# Binder notes: DNA2/NAM7 helicase-like C-terminal domain-containing protein (*Bacteroides* sp. CAG:633)

Target: MNLAEGLEDSEFADILVRRVAFLPSEPEPALQSSKVNHAEARIVARLAVAVYHQYDRTSGFCPLSTLGIITPYRSQIALIRKELAATGIPQLNDVLVDTVERFQGSERDVIIYSFCVNRASQLKFLANMTEENGVLIDRKLNVALTRARRQMFMTGVPQLLGQNPVYADLLDEIQGFL

Starting design: MSDEEVLEEIREIVSDIPNAEIIPYKQEGETRYAVVAPDDAVEVVYTKDGLEIIGDGSKIKLKFLKRRR

In silico complex, binder last:
Amino acid sequence: MNLAEGLEDSEFADILVRRVAFLPSEPEPALQSSKVNHAEARIVARLAVAVYHQYDRTSGFCPLSTLGIITPYRSQIALIRKELAATGIPQLNDVLVDTVERFQGSERDVIIYSFCVNRASQLKFLANMTEENGVLIDRKLNVALTRARRQMFMTGVPQLLGQNPVYADLLDEIQGFL
Amino acid sequence: MSDEEVLEEIREIVSDIPNAEIIPYKQEGETRYAVVAPDDAVEVVYTKDGLEIIGDGSKIKLKFLKRRR
């Protein structure tokens, strides 16, 4: 499929033509739970709508193969489910929304990833950091990236993510693809 | 229990949480319930052992721990 096809008048046309993109969100540090981020859940749902329309107008949208949504917290899964239901598009209710561990052995054409970082202290628990050939890597993030057959879209708070060297390198690499 | 009966049980358990919403959804053939409040959210599933929360520690979780089975 031509990635530019089906994007007439899409609010995300400049994003949906990219193989990898990052959409900044806002932190919600005043909330009692740091494991939900409403701004990210809304961004995820809006991207999901845009992906739905793109595929529906071209090769067809199949919720079990076209789109998957990954986030580290089950509380954020619940919030994303609410936002997907609010879209009014029934097929989005059938999209898999889960942690990266549940996507092992599963691939999707498009993966949307919500980091859901509201406080810097969460960075220790997100990264499964290990050293390979003298370089730190995040195994969970690498697994999430390999779930995407065609495209990976990420949302998170860049000023918080950038405090982790692996995520800072990721954000720099994404800008290099632009 | 039917999906409607499970939904009503959840509604009773969280009845004193202001602005709580309960959104049923299917995942892998299983009905789950997103229970969402302004500052908290959990997933709930009905199993052979009753209602179980799939989620991080939260005030909503305490409502399920206090209920009579």
């Amino acid at each position: 499929m031509n990635l530019a096809e089906g994007l007439e008048d899409s609010e995300f046309a400049d994003i949906l033509v990219r193989r990898v993109a990052f959409l900044p969100s806002e932190p919600e540090p005043a909330l009692q739970s740091s494991k939900v981020n409403h701004a990210e859940a809304r961004i995820v749902a809006r991207l999901a709508v845009a992906v739905y329309h793109q595929y529906d107008r071209t090769s067809g949208f199949c919720p079990l193969s076209t789109l998957g949504i990954i986030t580290p917290y089950r509380s954020q899964i619940a919030l994303i489910r609410k936002e997907l239901a609010a879209t009014g598009i029934p097929q989005l209710n059938d999209v898999l929304v889960d942690t990266v561990e549940r996507f092992q052995g599963s691939e999707r054409d498009v993966i949307i990833y919500s980091f859901c970082v509201n406080r810097a202290s969460q960075l220790k628990f997100l990264a499964n950091m290990t050293e390979e050939n003298g370089v730190l890597i995040d195994r969970k993030l690498n697994v999430a990236l390999t779930r995407a057959r065609r495209q990976m879209f990420m949302t998170g708070v860049p000023q918080l993510l950038g405090q982790n060297p692996v995520y800072a390198d990721l954000l720099d690499e994404i800008q290099g693809f632009l | 229990m039917s999906d409607e009966e499970v939904l009503e049980e959840i509604r009773e358990i969280v009845s004193d949480i202001p602005n709580a919403e309960i959104i049923p959804y299917k995942q892998e053939g299983e009905t789950r319930y997103a229970v969402v409040a302004p500052d908290d959210a959990v997933e709930v599933v009905y199993t052979k052992d009753g209602l179980e929360i799939i989620g991080d520690g939260s005030k909503i979780k305490l409502k399920f721990l206090k209920r009579r089975r």

Everything below, structures and outcomes alike, was computed by a structural model rather than measured, so treat the effects as likely but unverified.

## I23K + E28P + E43K

This mutant changed three binder residues. Ile23, on strand 1, lay against the target's Lys82. Glu28, in the loop after it, made light contact with the target's Leu96 and Arg102. Glu43, on strand 3, formed a salt bridge with the target's Arg74 and rested on Ile77 and Ala78.

Predicted affinity decreased sharply, and the starting design stayed the working design. The model did not settle on a binding pose, so no new contacts can be read. Two of the new lysines would face basic target residues, and that repulsion probably hurt, though the three effects cannot be separated.

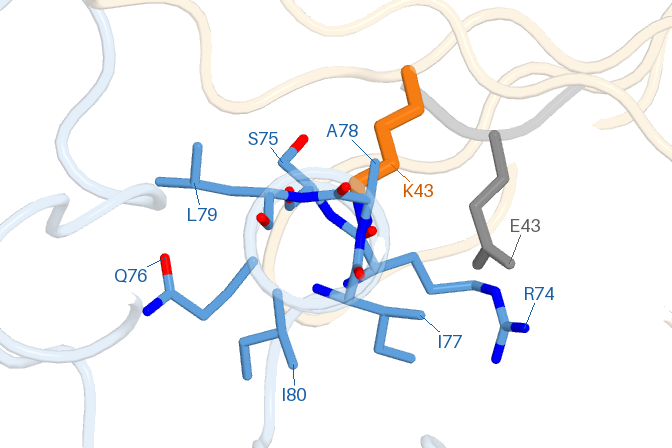
E43K laid onto the earlier design's pose, with the old side chain gray, the new one orange and target residues including Arg74, Ile77 and Ala78 blue. Throughout, dashed lines are the polar contacts of just the one model drawn; only those that persist from model to model count as bonds in the text.

## Q27E + I54K

Binder Gln27, on strand 1, hydrogen-bonded to the target's Arg81 and Asp98 and sat against Leu96. Binder Ile54, on strand 4, covered the target's Arg74. Here the first became an acid and the second a base.

The mutant scored below the working design, which was kept. Its binding pose was uncertain, leaving the new contacts unknown. Lys54 would bring a positive charge up to Arg74, while Glu27 would suit Arg81 but not Asp98. Charge conflict is therefore a plausible cause, from either substitution or both.

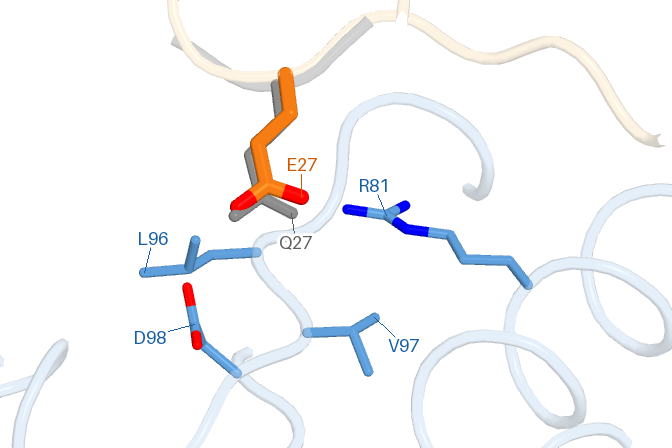
Q27E laid onto the earlier design's pose, near the target's Arg81, Leu96, Val97 and Asp98.

## E21I + R32Q + V42L

Binder Glu21, on strand 1, made a salt bridge with the target's Lys82. Arg32, on strand 2, stood close to the target's Arg74, a pairing of like charges. Val42, on strand 3, only grazed the target's Ala78.

Predicted affinity fell a long way, and the working design was unchanged. No dependable pose emerged. R32Q removed a like-charge contact, so on charge alone it should not have hurt. Losing the Glu21 salt bridge is the likelier problem, but no mutant tested it separately.

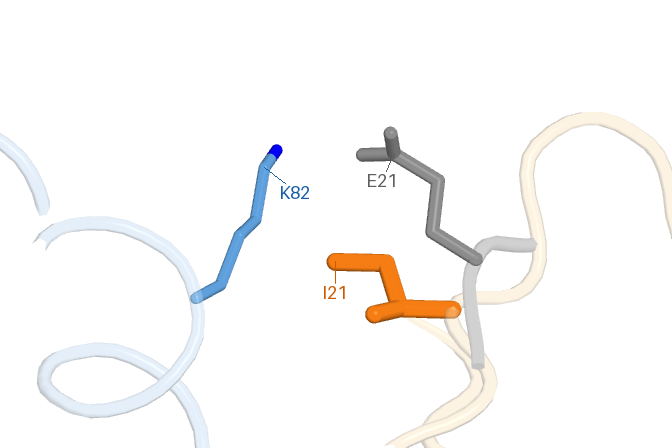
E21I laid onto the earlier design's pose, beside the target's Lys82.

## Q27T + E43R

Two polar contacts were altered together: binder Gln27, with its hydrogen bonds to the target's Arg81 and Asp98, and binder Glu43, with its salt bridge to the target's Arg74.

The result was far below the working design, which stood. Again the model gave no reliable placement. Arg43 would set positive against positive at Arg74, and Thr27 is shorter than Gln. Either could have contributed.

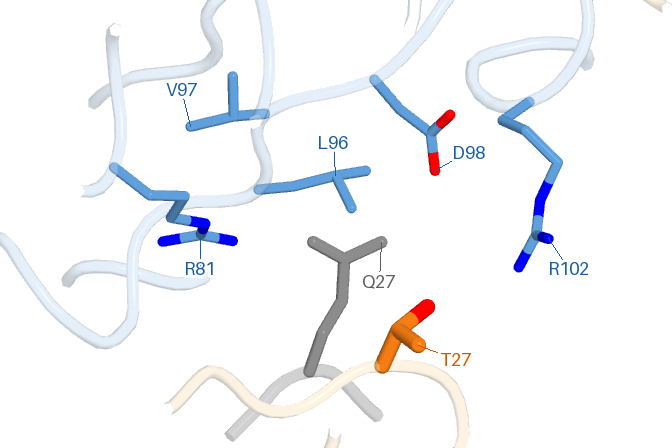
Q27T laid onto the earlier design's pose, near target residues including Arg81, Leu96 and Asp98.

## V36E + D39R + I54L

Binder Val36, on strand 2, nestled against the target's Leu79 and Lys82. Asp39, in the loop between strands 2 and 3, lightly touched the target's Leu31, Gln32, Ser33 and Val36. Ile54 covered the target's Arg74.

This mutant lost heavily in predicted affinity, so none of its substitutions was carried forward. How it would sit on the target was left unresolved. A charged Glu36 probably fits poorly beside Leu79, even with Lys82 nearby, but the other two changes may share the blame.

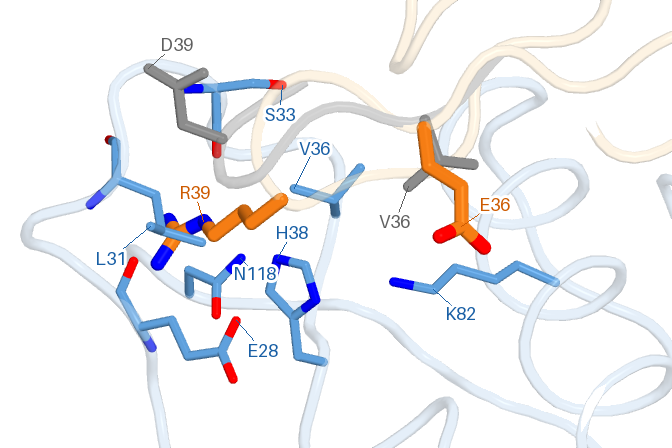
V36E and D39R laid onto the earlier design's pose, near target residues including Leu31, Ser33, Val36 and Lys82.

## E43K

This single substitution reversed the charge of binder Glu43, the strand 3 residue paired with the target's Arg74 and resting on Ile77 and Ala78.

It scored far below the working design, which remained in place. The pose was not trustworthy, but with only one change there is no doubt about which substitution was responsible. The likely reason is that a salt bridge was exchanged for repulsion between Lys43 and Arg74.

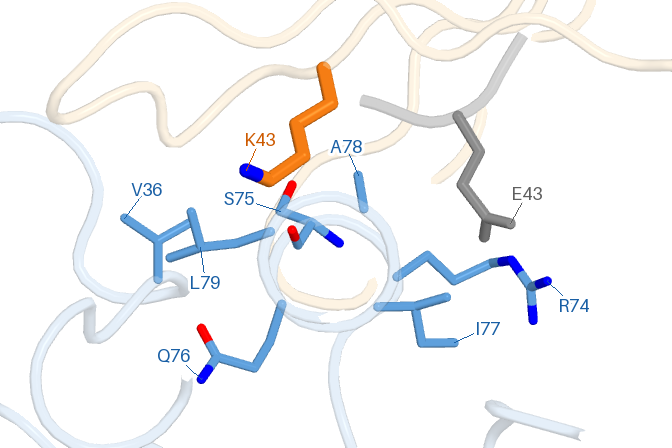
E43K laid onto the earlier design's pose, near target residues including Arg74, Ile77 and Ala78.

## D56P

Binder Asp56, in the loop after strand 4, formed a salt bridge with the target's Lys35. Proline took its place.

Predicted affinity decreased, and the working design kept its Asp. The model offered no clear pose for the mutant. Proline has no charge to pair with Lys35, which probably accounts for at least part of the loss.

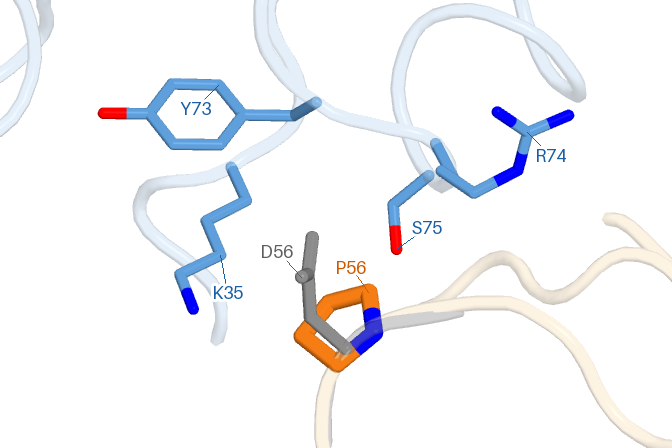
D56P laid onto the earlier design's pose, near the target's Lys35, Tyr73, Arg74 and Ser75.

## D39N + D56T

Two loop acids became neutral polar residues: binder Asp39, loosely in touch with the target's Leu31, Gln32, Ser33 and Val36, and binder Asp56, salt-bridged to the target's Lys35.

The mutant scored below the working design and was set aside. Its contacts could not be read with confidence. Thr56, like proline, cannot pair with Lys35, so that loss is a reasonable suspect. What D39N did remains unclear.

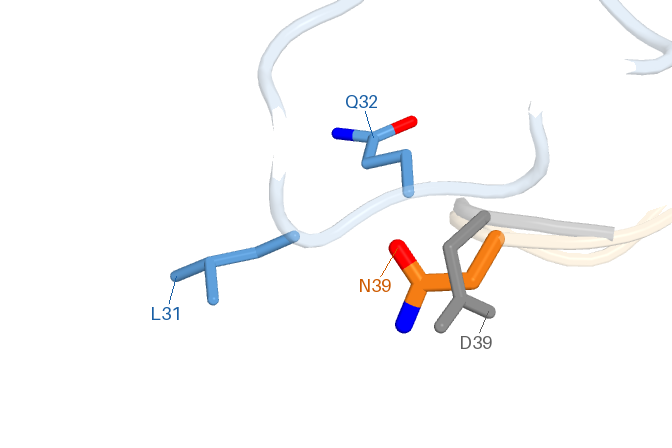
D39N near the target's Leu31 and Gln32.

## E43K + K59R

The charge reversal at binder Glu43, opposite the target's Arg74, was combined with a swap of one base for another at Lys59. That residue sits on helix 2 and brushed the target's Gln32.

Predicted affinity dropped by a large margin, and the working design was retained. The pose was again unsettled. E43K had already lost heavily by itself, so like charges at Arg74 probably explain this result too. K59R evidently did not rescue it.

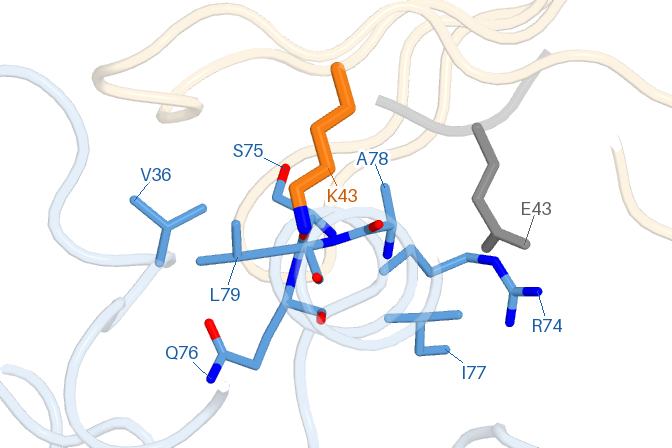
E43K laid onto the earlier design's pose, near target residues including Arg74, Ile77 and Ala78.

## I54L

Only binder Ile54 changed here, the strand 4 residue lying over the target's Arg74. Leucine is the same size and just as nonpolar, but branches differently.

The mutant scored above the working design and replaced it, so Leu54 was carried forward. Leu54 touched Arg74 more lightly than Ile54 had, so the contacts do not explain the gain.

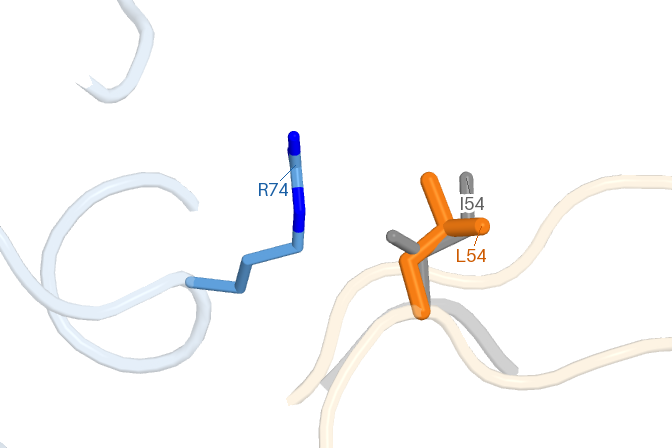
I54L beside the target's Arg74.

## V36F + D39E

Binder Val36, against the target's Leu79 and Lys82, became a large aromatic residue. Binder Asp39, now resting on the target's Gln32, became the longer acid.

Predicted affinity fell far below that of the working design, which was kept. No firm pose resulted. Phe36 is nonpolar like valine but much bulkier, so crowding is a plausible cause. D39E kept the charge, though its own effect was not isolated.

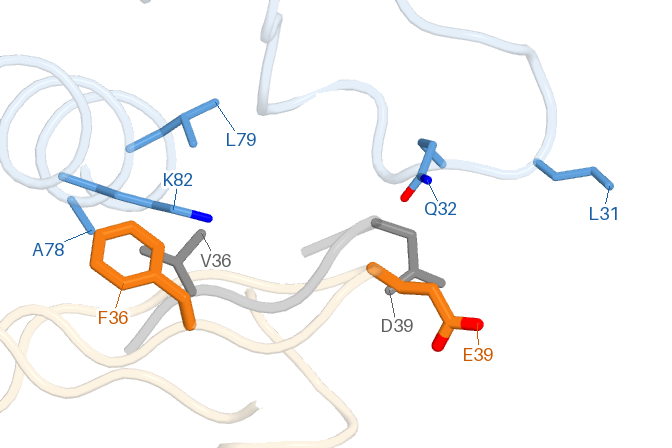
V36F and D39E near target residues including Gln32, Leu79 and Lys82.

## A20V + T31R

Neither binder residue had a steady contact with the target. Ala20 lies in the loop before strand 1, and Thr31 is on strand 2.

This mutant scored above the working design, and both substitutions were carried forward. Val20 and Arg31 still made no steady contact. Elsewhere, the side chain of binder Gln27 gained a hydrogen bond to the backbone of the target's Val97. How the two changes led to that is not evident, and neither can be credited alone.

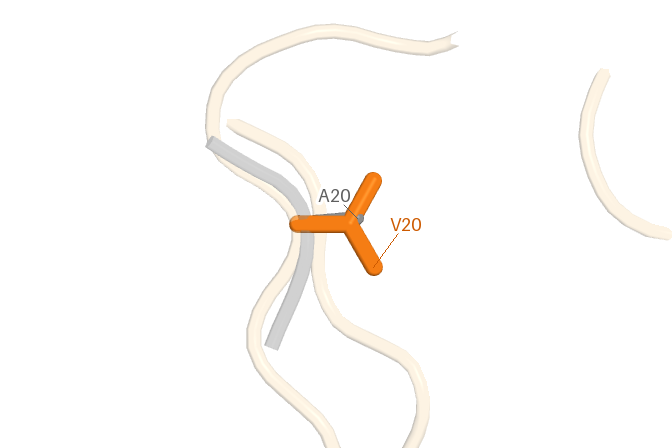
A20V, with no target residue close enough to be drawn.

## I23L + K26Q + A41M

Binder Ile23 lay against the target's Lys82, and Lys26, also on strand 1, lightly touched Asn93. Ala41, on strand 3, sat close against the target's Ser75, its backbone hydrogen-bonded to that residue.

The mutant came out far below the working design, so all three original residues stayed. Its pose could not be relied on. Met41 is much larger than alanine and may not fit so near Ser75, but the other changes could also have mattered.

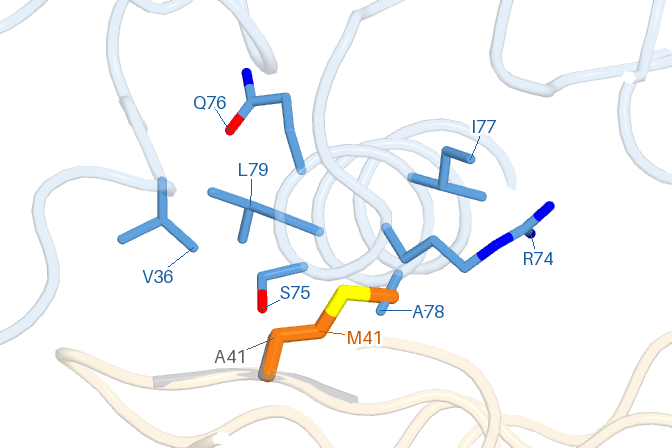
A41M laid onto the earlier design's pose, near target residues including Arg74, Ser75 and Ala78.

## V36D + A41Y + E43L

Three neighboring contacts changed at once: binder Val36 against the target's Leu79 and Lys82, binder Ala41 against Ser75, and binder Glu43 in its salt bridge with Arg74.

Predicted affinity decreased greatly, and the working design was left alone. The model could not place the mutant convincingly. Leu43 has no charge to pair with Arg74, one likely contributor among three changes that cannot be told apart.

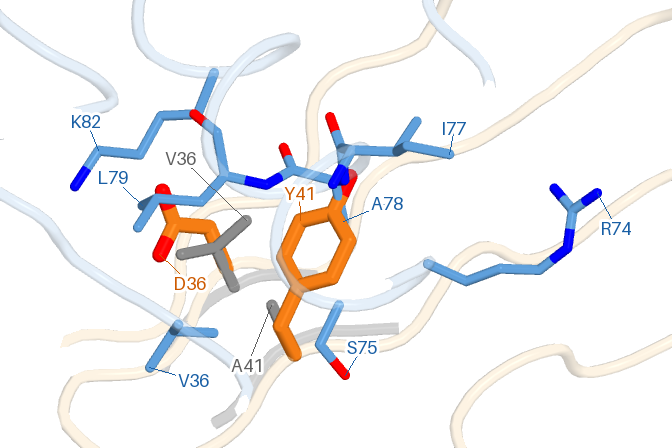
V36D and A41Y laid onto the earlier design's pose, near target residues including Ser75, Leu79 and Lys82.

## Y25F + A34S + G55A

All three substitutions were small. Binder Tyr25, on strand 1, lay against the target's Arg81; Ala34, on strand 2, against Ala78; and Gly55, in the loop after strand 4, just reached Arg74.

Even so, the mutant scored far below the working design, which was kept. Its pose was too uncertain to interpret. Phe25 keeps the aromatic ring and loses only the hydroxyl, and the known contacts do not show which change did the damage.

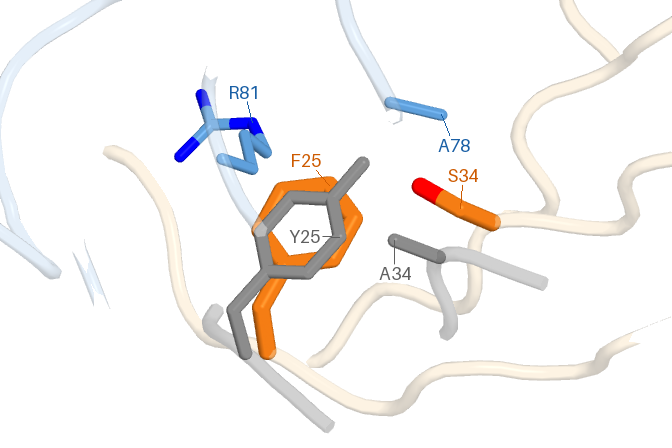
Y25F and A34S near the target's Ala78 and Arg81.

## D56E + S58P

Binder Asp56, salt-bridged to the target's Lys35, was lengthened to glutamate. Ser58, on helix 2 and without steady target contact, became proline.

Predicted affinity decreased, and neither change was kept. This time the contacts were readable: Glu56 still lay against Lys35, and both its backbone and its side chain hydrogen-bonded to the target's Ser75. Those contacts do not explain a loss. Proline can disturb a helix, so S58P is a possible culprit.

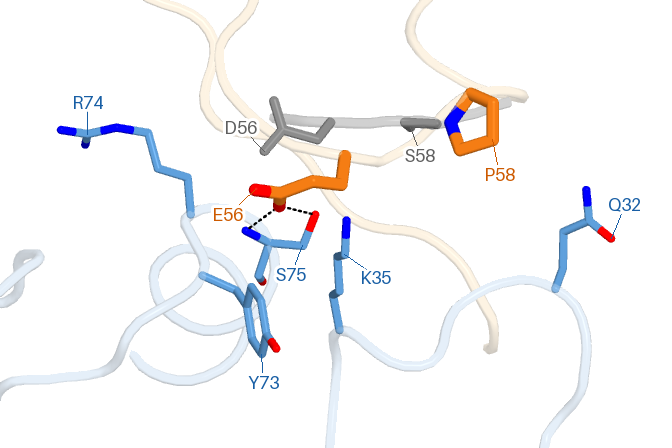
D56E and S58P near target residues including Lys35, Tyr73 and Ser75.

## S15K + I53V + D56E

D56E returned with different partners. Binder Ser15, in a loop, and Ile53, on strand 4, had no steady contact with the target, while Asp56 held its salt bridge with Lys35.

The mutant scored above the working design, and all three substitutions were adopted. Glu56 rested on the target's Lys35 and Tyr73; its side chain hydrogen-bonded to Ser75 and to the backbone of Arg74, and its backbone also bonded to Ser75. The backbone of binder Gly57 gained a bond to Ser75. Glutamate's extra length may have helped it reach these groups, but Lys15 and Val53 may have contributed too.

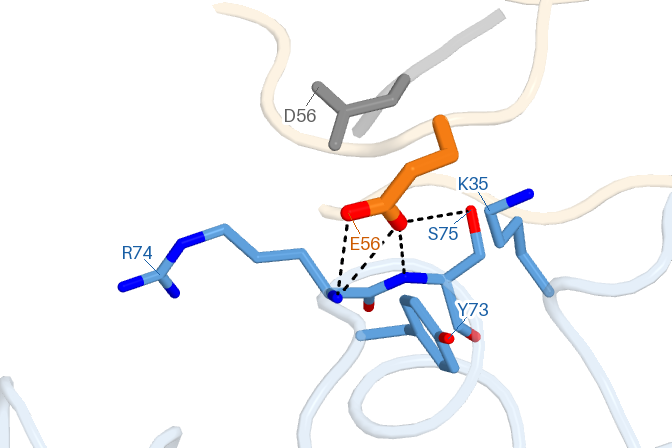
D56E near the target's Lys35, Tyr73, Arg74 and Ser75.

## The final design

The last mutant was the best overall, with predicted affinity far above that of the starting design. It carries S15K, A20V, T31R, I54L, I53V and D56E.

Final design: MSDEEVLEEIREIVKDIPNVEIIPYKQEGERRYAVVAPDDAVEVVYTKDGLEVLGEGSKIKLKFLKRRR

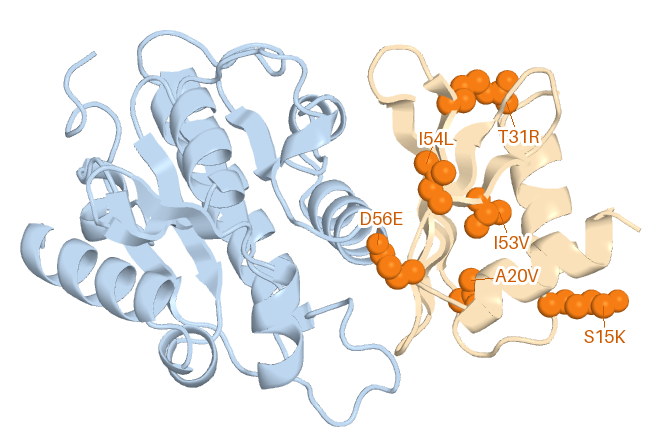
The whole final complex, target pale blue and binder pale orange, with side chains that differ from the start as orange spheres.

## What this target wants from a binder

The target presents a largely basic surface, with Arg74, Arg81, Lys82 and Lys35 around a small nonpolar patch at Ile77, Ala78 and Leu79. The predictions favor acids opposite the bases. The clearest case is position 43, where Glu pairs with Arg74: Lys lost heavily on its own, and Arg and Leu lost in combinations. Glu21 opposite Lys82 looks similar, though it was only tested alongside other changes.

Position 56 favors an acid near Lys35 and Ser75. Proline lost alone and Thr lost in a pair. Glu appeared in one losing and one winning mutant, so its advantage over Asp is unproven.

At position 36, a modest nonpolar side chain is favored: Glu, Asp and Phe all came with large losses, always in company. Position 41 appears to want something small, since Met and Tyr both accompanied large losses. Position 54 favors Leu over Ile, the best-isolated gain, while Lys there came with a loss. Gln27, which bonds to Arg81, Asp98 and the Val97 backbone, is best left alone, as Glu and Thr each belonged to losing mutants.

Above all, the predictions advise against placing new positive charge beside Arg74. Residues away from the interface still deserve attention, because A20V + T31R raised predicted affinity without either residue steadily touching the target.